Designing a helical minibinder against the antitoxin YobK

A loop proline stood out at the binding site on the antitoxin YobK from Planctomycetia, with much of the starting binder's third helix gathered against it. Tyrosines and acidic residues lay nearby. All structures and changes in binding described here were predicted computationally, and none was measured at the bench.

The target sequence, possibly a single domain of the protein, was: MHSHIDAFPDKQCGAGANDDDIASAETALGIQFPESYRSFLRKVGWGEFSYELLYGLGMDTPDPLGLVRNTLSERHEASPPLPLHFLPVMNDGAGNNYCLDTSRLVSGECPVVFWDHEQGNNQTPDVEAESFDLWLIELLEELLQG

The 67-residue starting binder was: MSEAEIKEEFEKLVKRMKEEGYTLAEMHEEIKKEIEKLEEEEPELSPHQILSIELYALQQIGRELFK

Co-folded model of the target and the binder:
């Protein structure tokens, strides 16, 4: 993951978040973050890779990219409301979110799923990747191609 | 105006700012100002809709600068 981030040319990233900020966000959201996402938050914080905007943490996070703000907005202001165990990490520009399904946390990792705001509360989201780091590697490789 | 129409207006604004030679920081500042105006002028828009519009506008900056 981090080597792909470091090698990506057209990016803007944060300075990272400390462990206290990460723990406070976990407490505020009632979610345990997978280790690959915690590693992203710690080292990077938030990211803009070409035109894709990843939510994050850190003192330098632009207001609209705040992880806690976006998660609470999707839970409490969106229809359908985001399930409480989904952690949104990227908006697709059409109101949908790539999310970490923390209900499936196994050995410190969980799958990335796509939450489609048009499919209603009882949707069965597609699994996009088995973990955050694998998902981000694939995203960055796709953005380089195109 | 609908959310979609507002997003289209922000897309036009980003293209104009690129043509006028705005830096990334200047574009971010201008988007922030326009979002504040939108909140005042369109009180029927929910906070979630405002956030969606702002995220869309920031994505358009990336599309124009990092082509």
């Amino acid at each position: 993951m981090h080597s792909h981030i470091d090698a990506f040319p057209d990016k803007q990233c944060g300075a990272g978040a400390n462990d206290d900020d990460i723990a406070s966000a976990e407490t505020a959201l009632g979610i345990q973050f997978p280790e690959s996402y915690r590693s992203f938050l710690r080292k990077v914080g938030w990211g803009e890779f070409s035109y894709e905007l990843l939510y994050g943490l850190g003192m330098d996070t632009p207001d609209p990219l705040g992880l806690v703000r976006n998660t609470l907005s999707e839970r409490h202001e969106a229809s359908p409301p985001l399930p409480l165990h989904f952690l949104p990490v990227m908006n697709d520009g059409a109101g949908n979110n790539y999310c970490l399904d923390t209900s499936r946390l196994v050995s410190g990792e969980c799958p990335v799923v796509f939450w489609d705001h048009e499919q209603g509360n009882n949707q069965t989201p597609d699994v996009e990747a088995e973990s955050f780091d694998l998902w981000l590697i694939e995203l960055l490789e796709e953005l380089l191609q195109g | 105006m609908s959310e979609a129409e507002i997003k289209e207006e922000f897309e036009k604004l980003v293209k104009r700012m690129k043509e006028e030679g705005y830096t990334l920081a200047e574009m971010h500042e201008e988007i922030k100002k326009e979002i504040e105006k939108l909140e005042e002028e369109e009180p029927e828009l929910s906070p979630h809709q405002i956030l969606s519009i702002e995220l869309y506008a920031l994505q358009q900056i990336g599309r124009e600068l990092f082509k």

Each mutant was compared with its parent, the best design up to that point. The first combined E54D and L55I in the third helix, where Glu54 touched the target's Pro64 and Leu55 touched its Pro64 and Tyr55. Predicted binding was essentially unchanged, and the parent was retained. Both replacements kept these contacts, and Ile55 also reached the target's Asn91, suggesting some tolerance for chemically similar side chains.

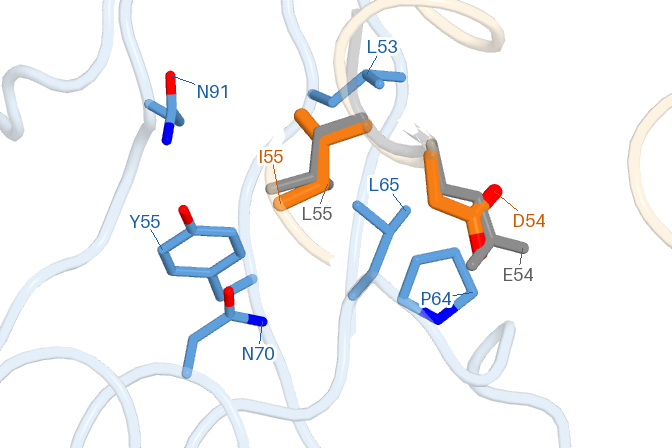
E54D and L55I near target Tyr55, Pro64 and Asn91, with old side chains gray, new ones orange and target residues blue. Throughout, dashed lines are the polar contacts of just the one model drawn; the discussion ignores those that don't recur across predictions.

L51T altered a leucine resting on the target's Pro64 and Asn70, while G62H replaced a glycine grazing its Glu48, Ser50 and Tyr51. Computed binding fell sharply, and the mutant could not be placed reliably. Threonine may have offered too little nonpolar surface, or histidine may have crowded the space left by glycine.

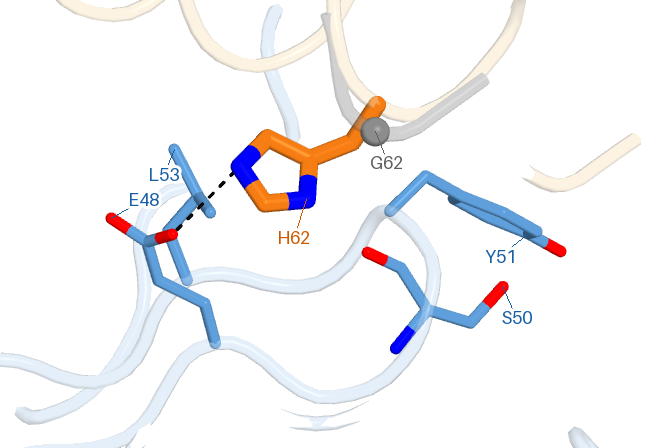
G62H beside target Glu48, Ser50 and Tyr51.

Next came H48N with R63W. The binder's His48 lay against the target's Ser73, Glu74, Glu77 and Ala78, hydrogen bonding to Glu74 and, through backbone, to Glu77; Arg63 leaned on the target's Tyr51. The pair was expected to hurt greatly and gave no dependable complex. Both mutations removed plausible partners for an acidic surface, although their effects could not be separated.

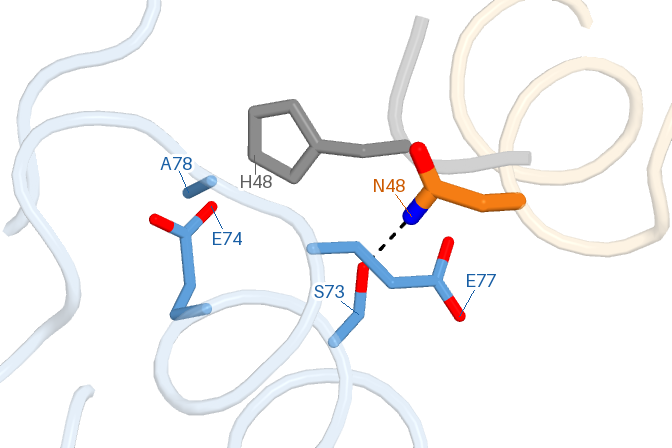
H48N among target Ser73, Glu74, Glu77 and Ala78.

G62P revisited the glycine near the target's Tyr51, together with F66H at a phenylalanine touching its Asp10 and Ser50. Predicted binding was severely reduced, leaving the binder's position uncertain. Proline lacks the amide hydrogen needed within a helix, which made it the likelier cause.

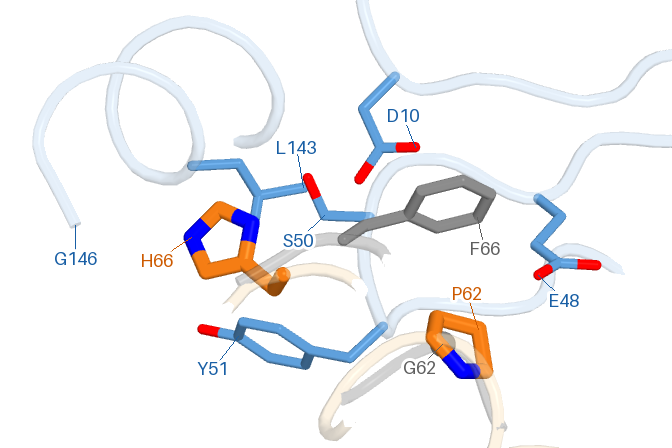
G62P and F66H near target Asp10, Ser50 and Tyr51.

L51M and L58Y changed two leucines that met the target's Pro64, with Leu51 also touching Asn70. Computed binding went down. Met51 left the proline for the target's Arg69, Asn70 and Ser73, Tyr58 touched its Pro62 and Pro64, and the binder's Leu24 settled against its Gln12. The new contacts perhaps failed to make up for a poorer fit around Pro64.

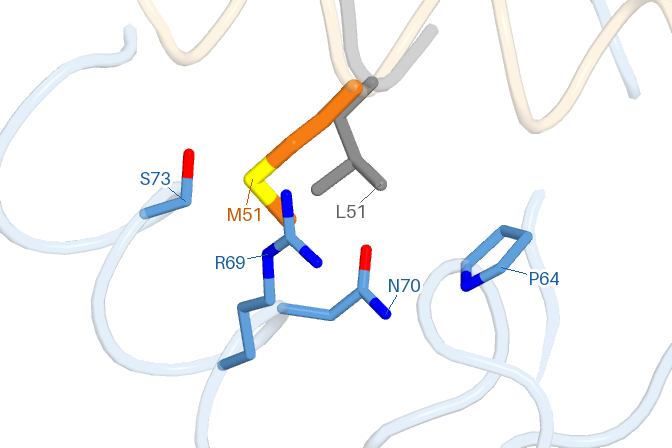
L51M with target Pro64, Arg69, Asn70 and Ser73.

L51D was then paired with R63I, replacing the leucine on the target's Pro64 and the arginine on its Tyr51. A large loss of binding was predicted, and no reliable arrangement emerged. Putting a carboxylate against a proline ring and removing a positive charge opposite an acidic target could each have been costly.

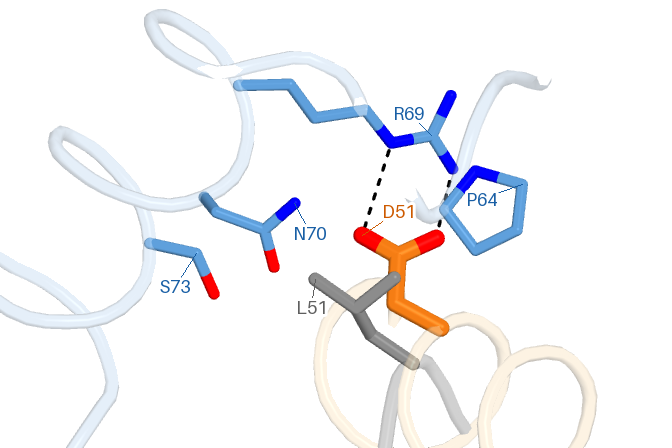
L51D facing target Pro64, Arg69 and Asn70.

H48I exchanged the histidine bonded to the target's Glu74, and L58G removed a side chain covering its Pro64. These mutations were expected to hurt badly, and the modelled complex was unreliable. Isoleucine cannot make side-chain hydrogen bonds, while glycine gives up packing and tends to loosen helices, so either might have been responsible.

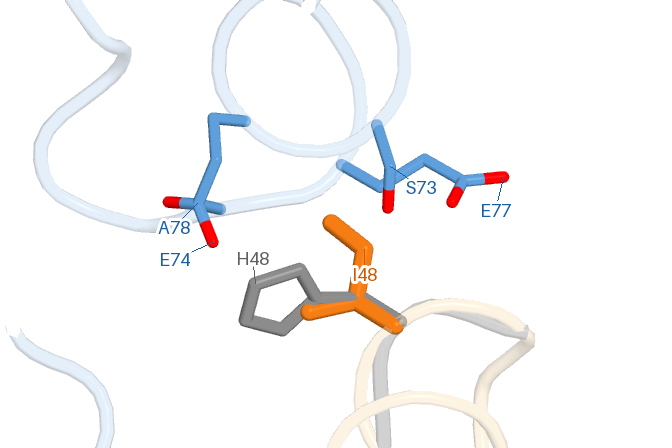
H48I laid onto the parent's pose, beside target Ser73, Glu74, Glu77 and Ala78.

Q59I was tested with F66K. The binder's Gln59 touched the target's Leu53 and hydrogen bonded to its Asn91 backbone, while Phe66 lay on its Asp10 and Ser50. Predicted binding improved, and this mutant became the parent. Ile59 stayed on Leu53 without the hydrogen bond, and Lys66 moved to the target's Tyr51. A better hydrophobic match to Leu53, added positive charge, or both could have accounted for the gain.

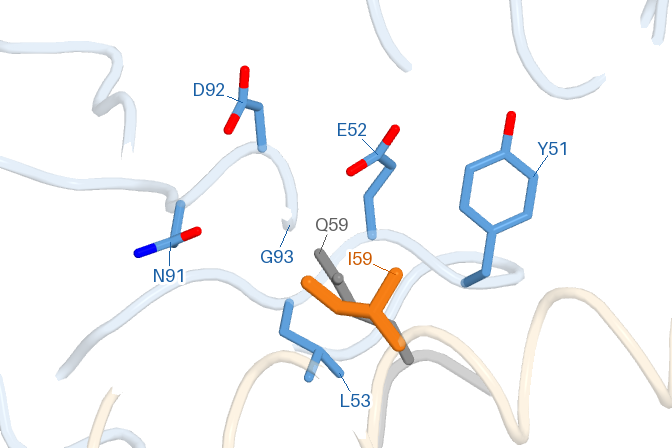
Q59I near target Leu53 and Asn91.

H28K changed a second-helix residue with no consistent target contact, and K66H replaced the lysine now on the target's Tyr51. Computed binding went up, and both mutations were carried forward. Lys28 hydrogen bonded to the target's Gln12 and formed a salt bridge with its Glu48, while His66 touched its Ser50 and hydrogen bonded to its Asp10. Either set of polar contacts may have helped. The acceptance of His66 also strengthened the earlier suspicion of Pro62 in the binder.

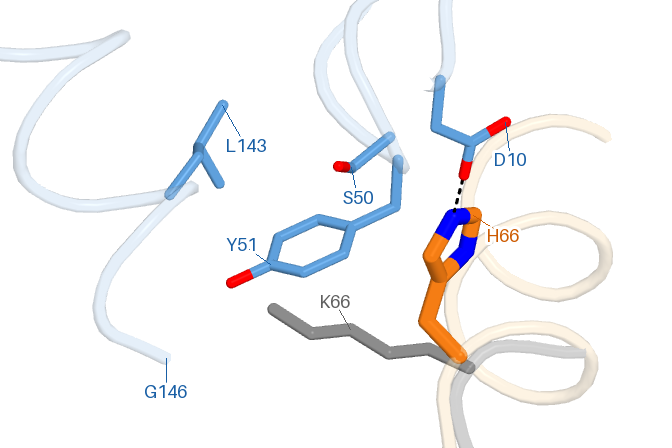
K66H beside target Asp10, Ser50 and Tyr51.

In the following mutant, E54Y altered the glutamate on the target's Pro64, and H66K replaced the histidine bonded to its Asp10. Predicted binding dropped steeply, with no trustworthy placement. Since an earlier parent had carried Lys66, crowding by the tyrosine seemed more likely, though the lost histidine could have contributed.

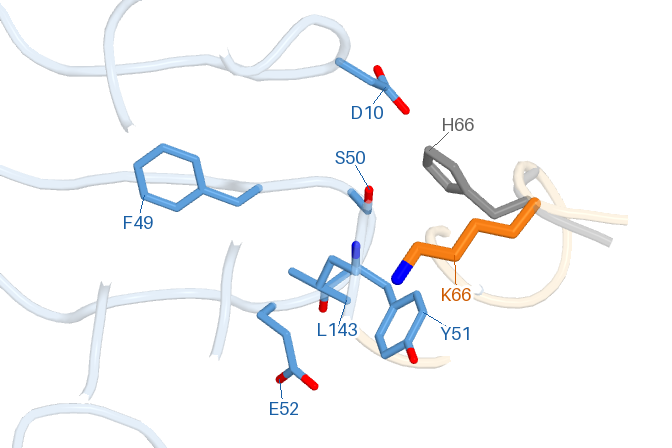
H66K laid onto the parent's pose, near target Asp10, Ser50 and Tyr51.

Y56F removed the hydroxyl from a tyrosine that only brushed the target's Gly93. It came with R63Q, at an arginine that lay on the target's Tyr51 and, in this parent, hydrogen bonded to its Asp92 backbone. Computed binding held roughly steady, so the parent stayed. Phe56 remained peripheral and Gln63 kept the Tyr51 contact, implying that neither the hydroxyl nor arginine's charge and hydrogen bond was essential.

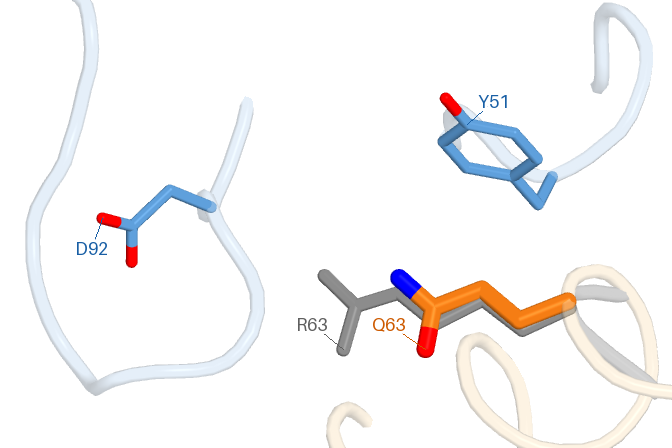
R63Q with target Tyr51 and Asp92.

K28E reversed the charge facing the target's Glu48 and Gln12, while L51A shortened the leucine that now touched its Pro64, Arg69 and Asn70. Predicted binding was greatly reduced, and no convincing complex was obtained. Repulsion between glutamates and lost packing on the proline were both reasonable explanations.

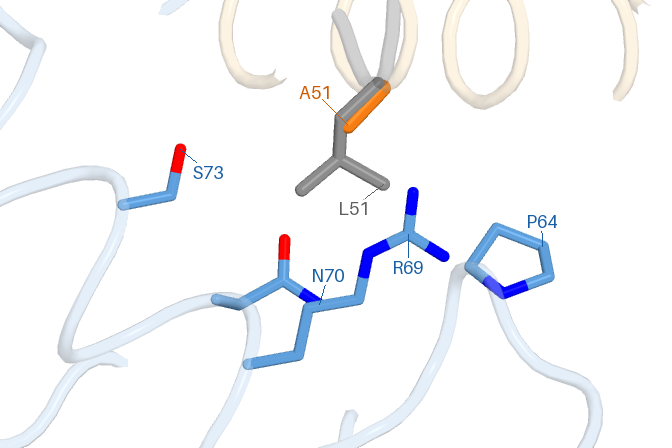
L51A laid onto the parent's pose, opposite target Pro64, Arg69 and Asn70.

L58N and R63Y replaced the leucine on the target's Pro64 and the arginine contacting its Tyr51 and Asp92. Together they were expected to hurt substantially. Asn58 merely skimmed the target's Leu53, Tyr63 scarcely met Tyr51, and the hydrogen bonds from the binder's Lys28 and His66 to Gln12 and Asp10 disappeared. Such scattered losses suggested that the binder sat less snugly as a whole.

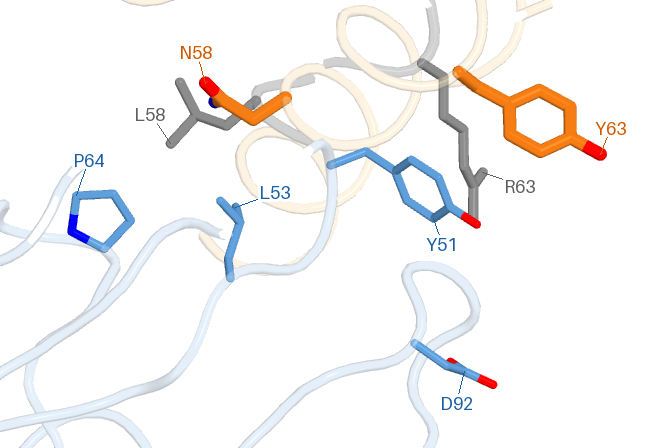
L58N and R63Y near target Tyr51, Leu53, Pro64 and Asp92.

K28L and L51K swapped the lysine paired with the target's Glu48 and the leucine against its Pro64, Arg69 and Asn70. Computed binding went far down, and the binding mode was unresolved. Leucine could not sustain the salt bridge, and Lys51 would have brought positive charge close to Arg69, so the same composition was apparently a poor match once rearranged.

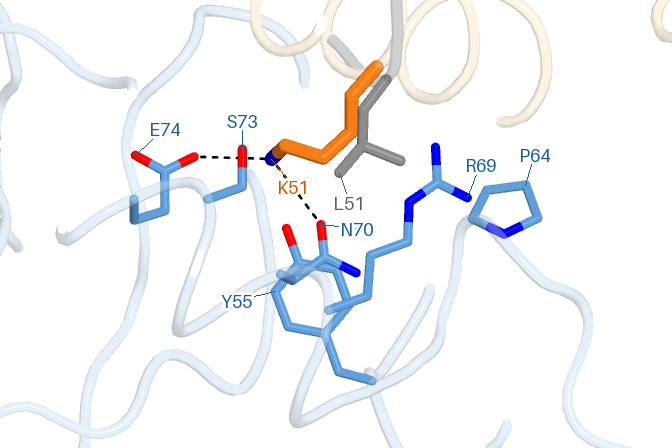
L51K near target Pro64, Arg69 and Asn70.

L51Q changed that leucine on the target's Pro64 again, alongside L55I at the leucine touching its Tyr55, Pro64 and Asn91. Predicted binding was reduced. Gln51 hydrogen bonded to the target's Asn70 and Ser73 but left Pro64, and Ile55 lost the target's Tyr55. The binder's Tyr56 closed on Gly93, while its Pro47 parted from Glu77. Because L55I had been tolerated alongside E54D, glutamine was the stronger suspect, its hydrogen bonds probably a poor trade for nonpolar packing.

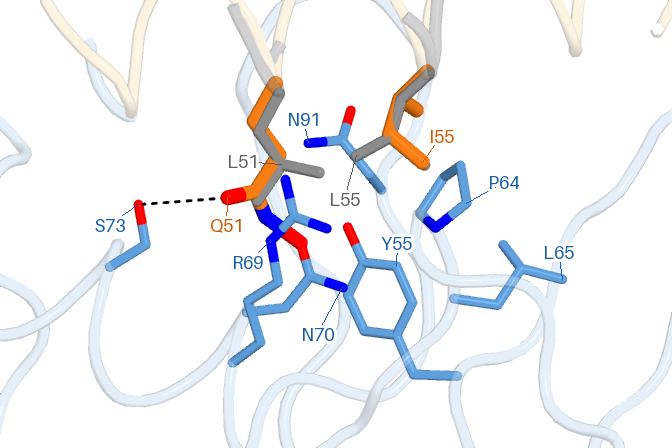
L51Q and L55I with target Tyr55, Pro64, Asn70 and Ser73.

P47F and I59M replaced the proline on the target's Glu77 and the isoleucine on its Leu53. Computed binding declined. Phe47 spread across the target's Arg69, Ser73 and Glu77, with a backbone hydrogen bond to the last, and Met59 extended from Leu53 to its Asp92 and Gly93, while the binder's Leu51 lost Arg69. These mostly broader contacts did not readily explain the result.

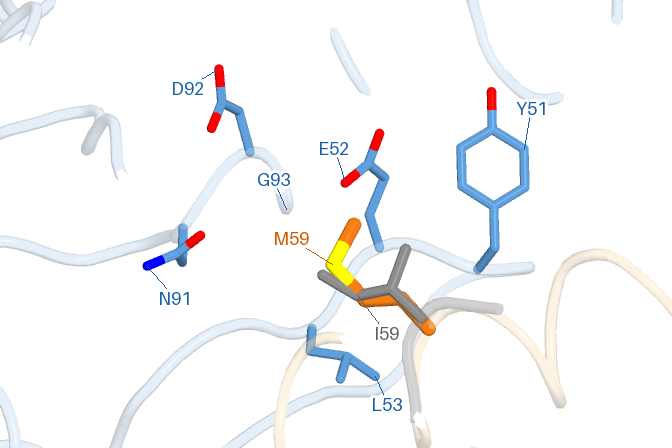
I59M beside target Leu53, Asp92 and Gly93.

L24K changed a second-helix leucine in faint contact with the target's Gln12, and R63K replaced the arginine at its Tyr51 and Asp92. The pair was expected to help and was adopted. Lys24 joined Lys28 in pairing with the target's Glu48, while Lys63 kept Tyr51 but lost the Asp92 bond. The binder's His66 left Asp10, resting instead on Tyr51 and hydrogen bonding to the target's Ser50 and Gly146 backbone. The added salt bridge was a plausible source of the gain, although neither mutation was tested alone.

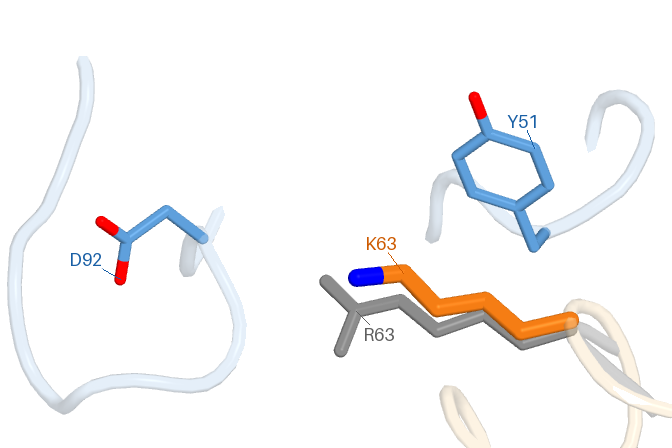
R63K with target Tyr51 and Asp92.

This mutant was the best overall, with a confidently modelled interface and far better predicted binding than the starting design. It carried L24K, H28K, Q59I, R63K and F66H, and its sequence was: MSEAEIKEEFEKLVKRMKEEGYTKAEMKEEIKKEIEKLEEEEPELSPHQILSIELYALIQIGKELHK

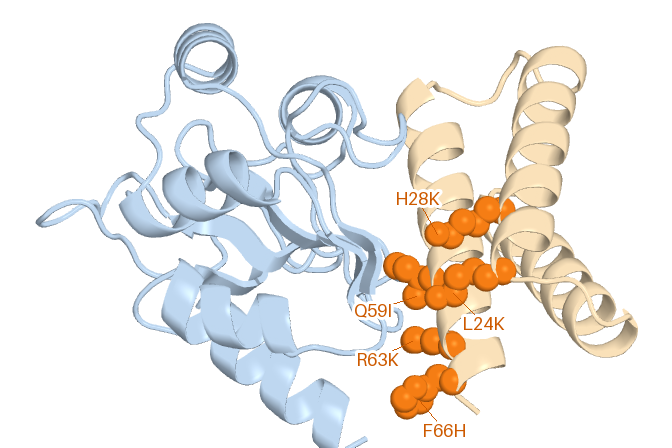
The final complex, with the target pale blue, the binder pale orange and side chains differing from the start as orange spheres.

Although the paired mutations left individual contributions uncertain, the predictions favored a nonpolar center flanked by polar and positively charged residues. The center comprised binder Leu51, Leu55 and Leu58 around the target's Pro64, with Ile59 on its Leu53. Every mutant that replaced Leu51 or Leu58 had lower predicted binding. On one flank, the predictions favored keeping Pro47 and His48 against the target helix bearing Glu74 and Glu77. On the other, they favored lysines at binder positions 24 and 28 facing the target's Glu48, a long, flexible polar side chain at 63 on its Tyr51, and histidine at 66 near its Ser50. They argued against shortening the central leucines or making them polar, placing aromatic rings at 54 or 63, substituting histidine or proline for Gly62, and presenting negative charge to the target's Glu48.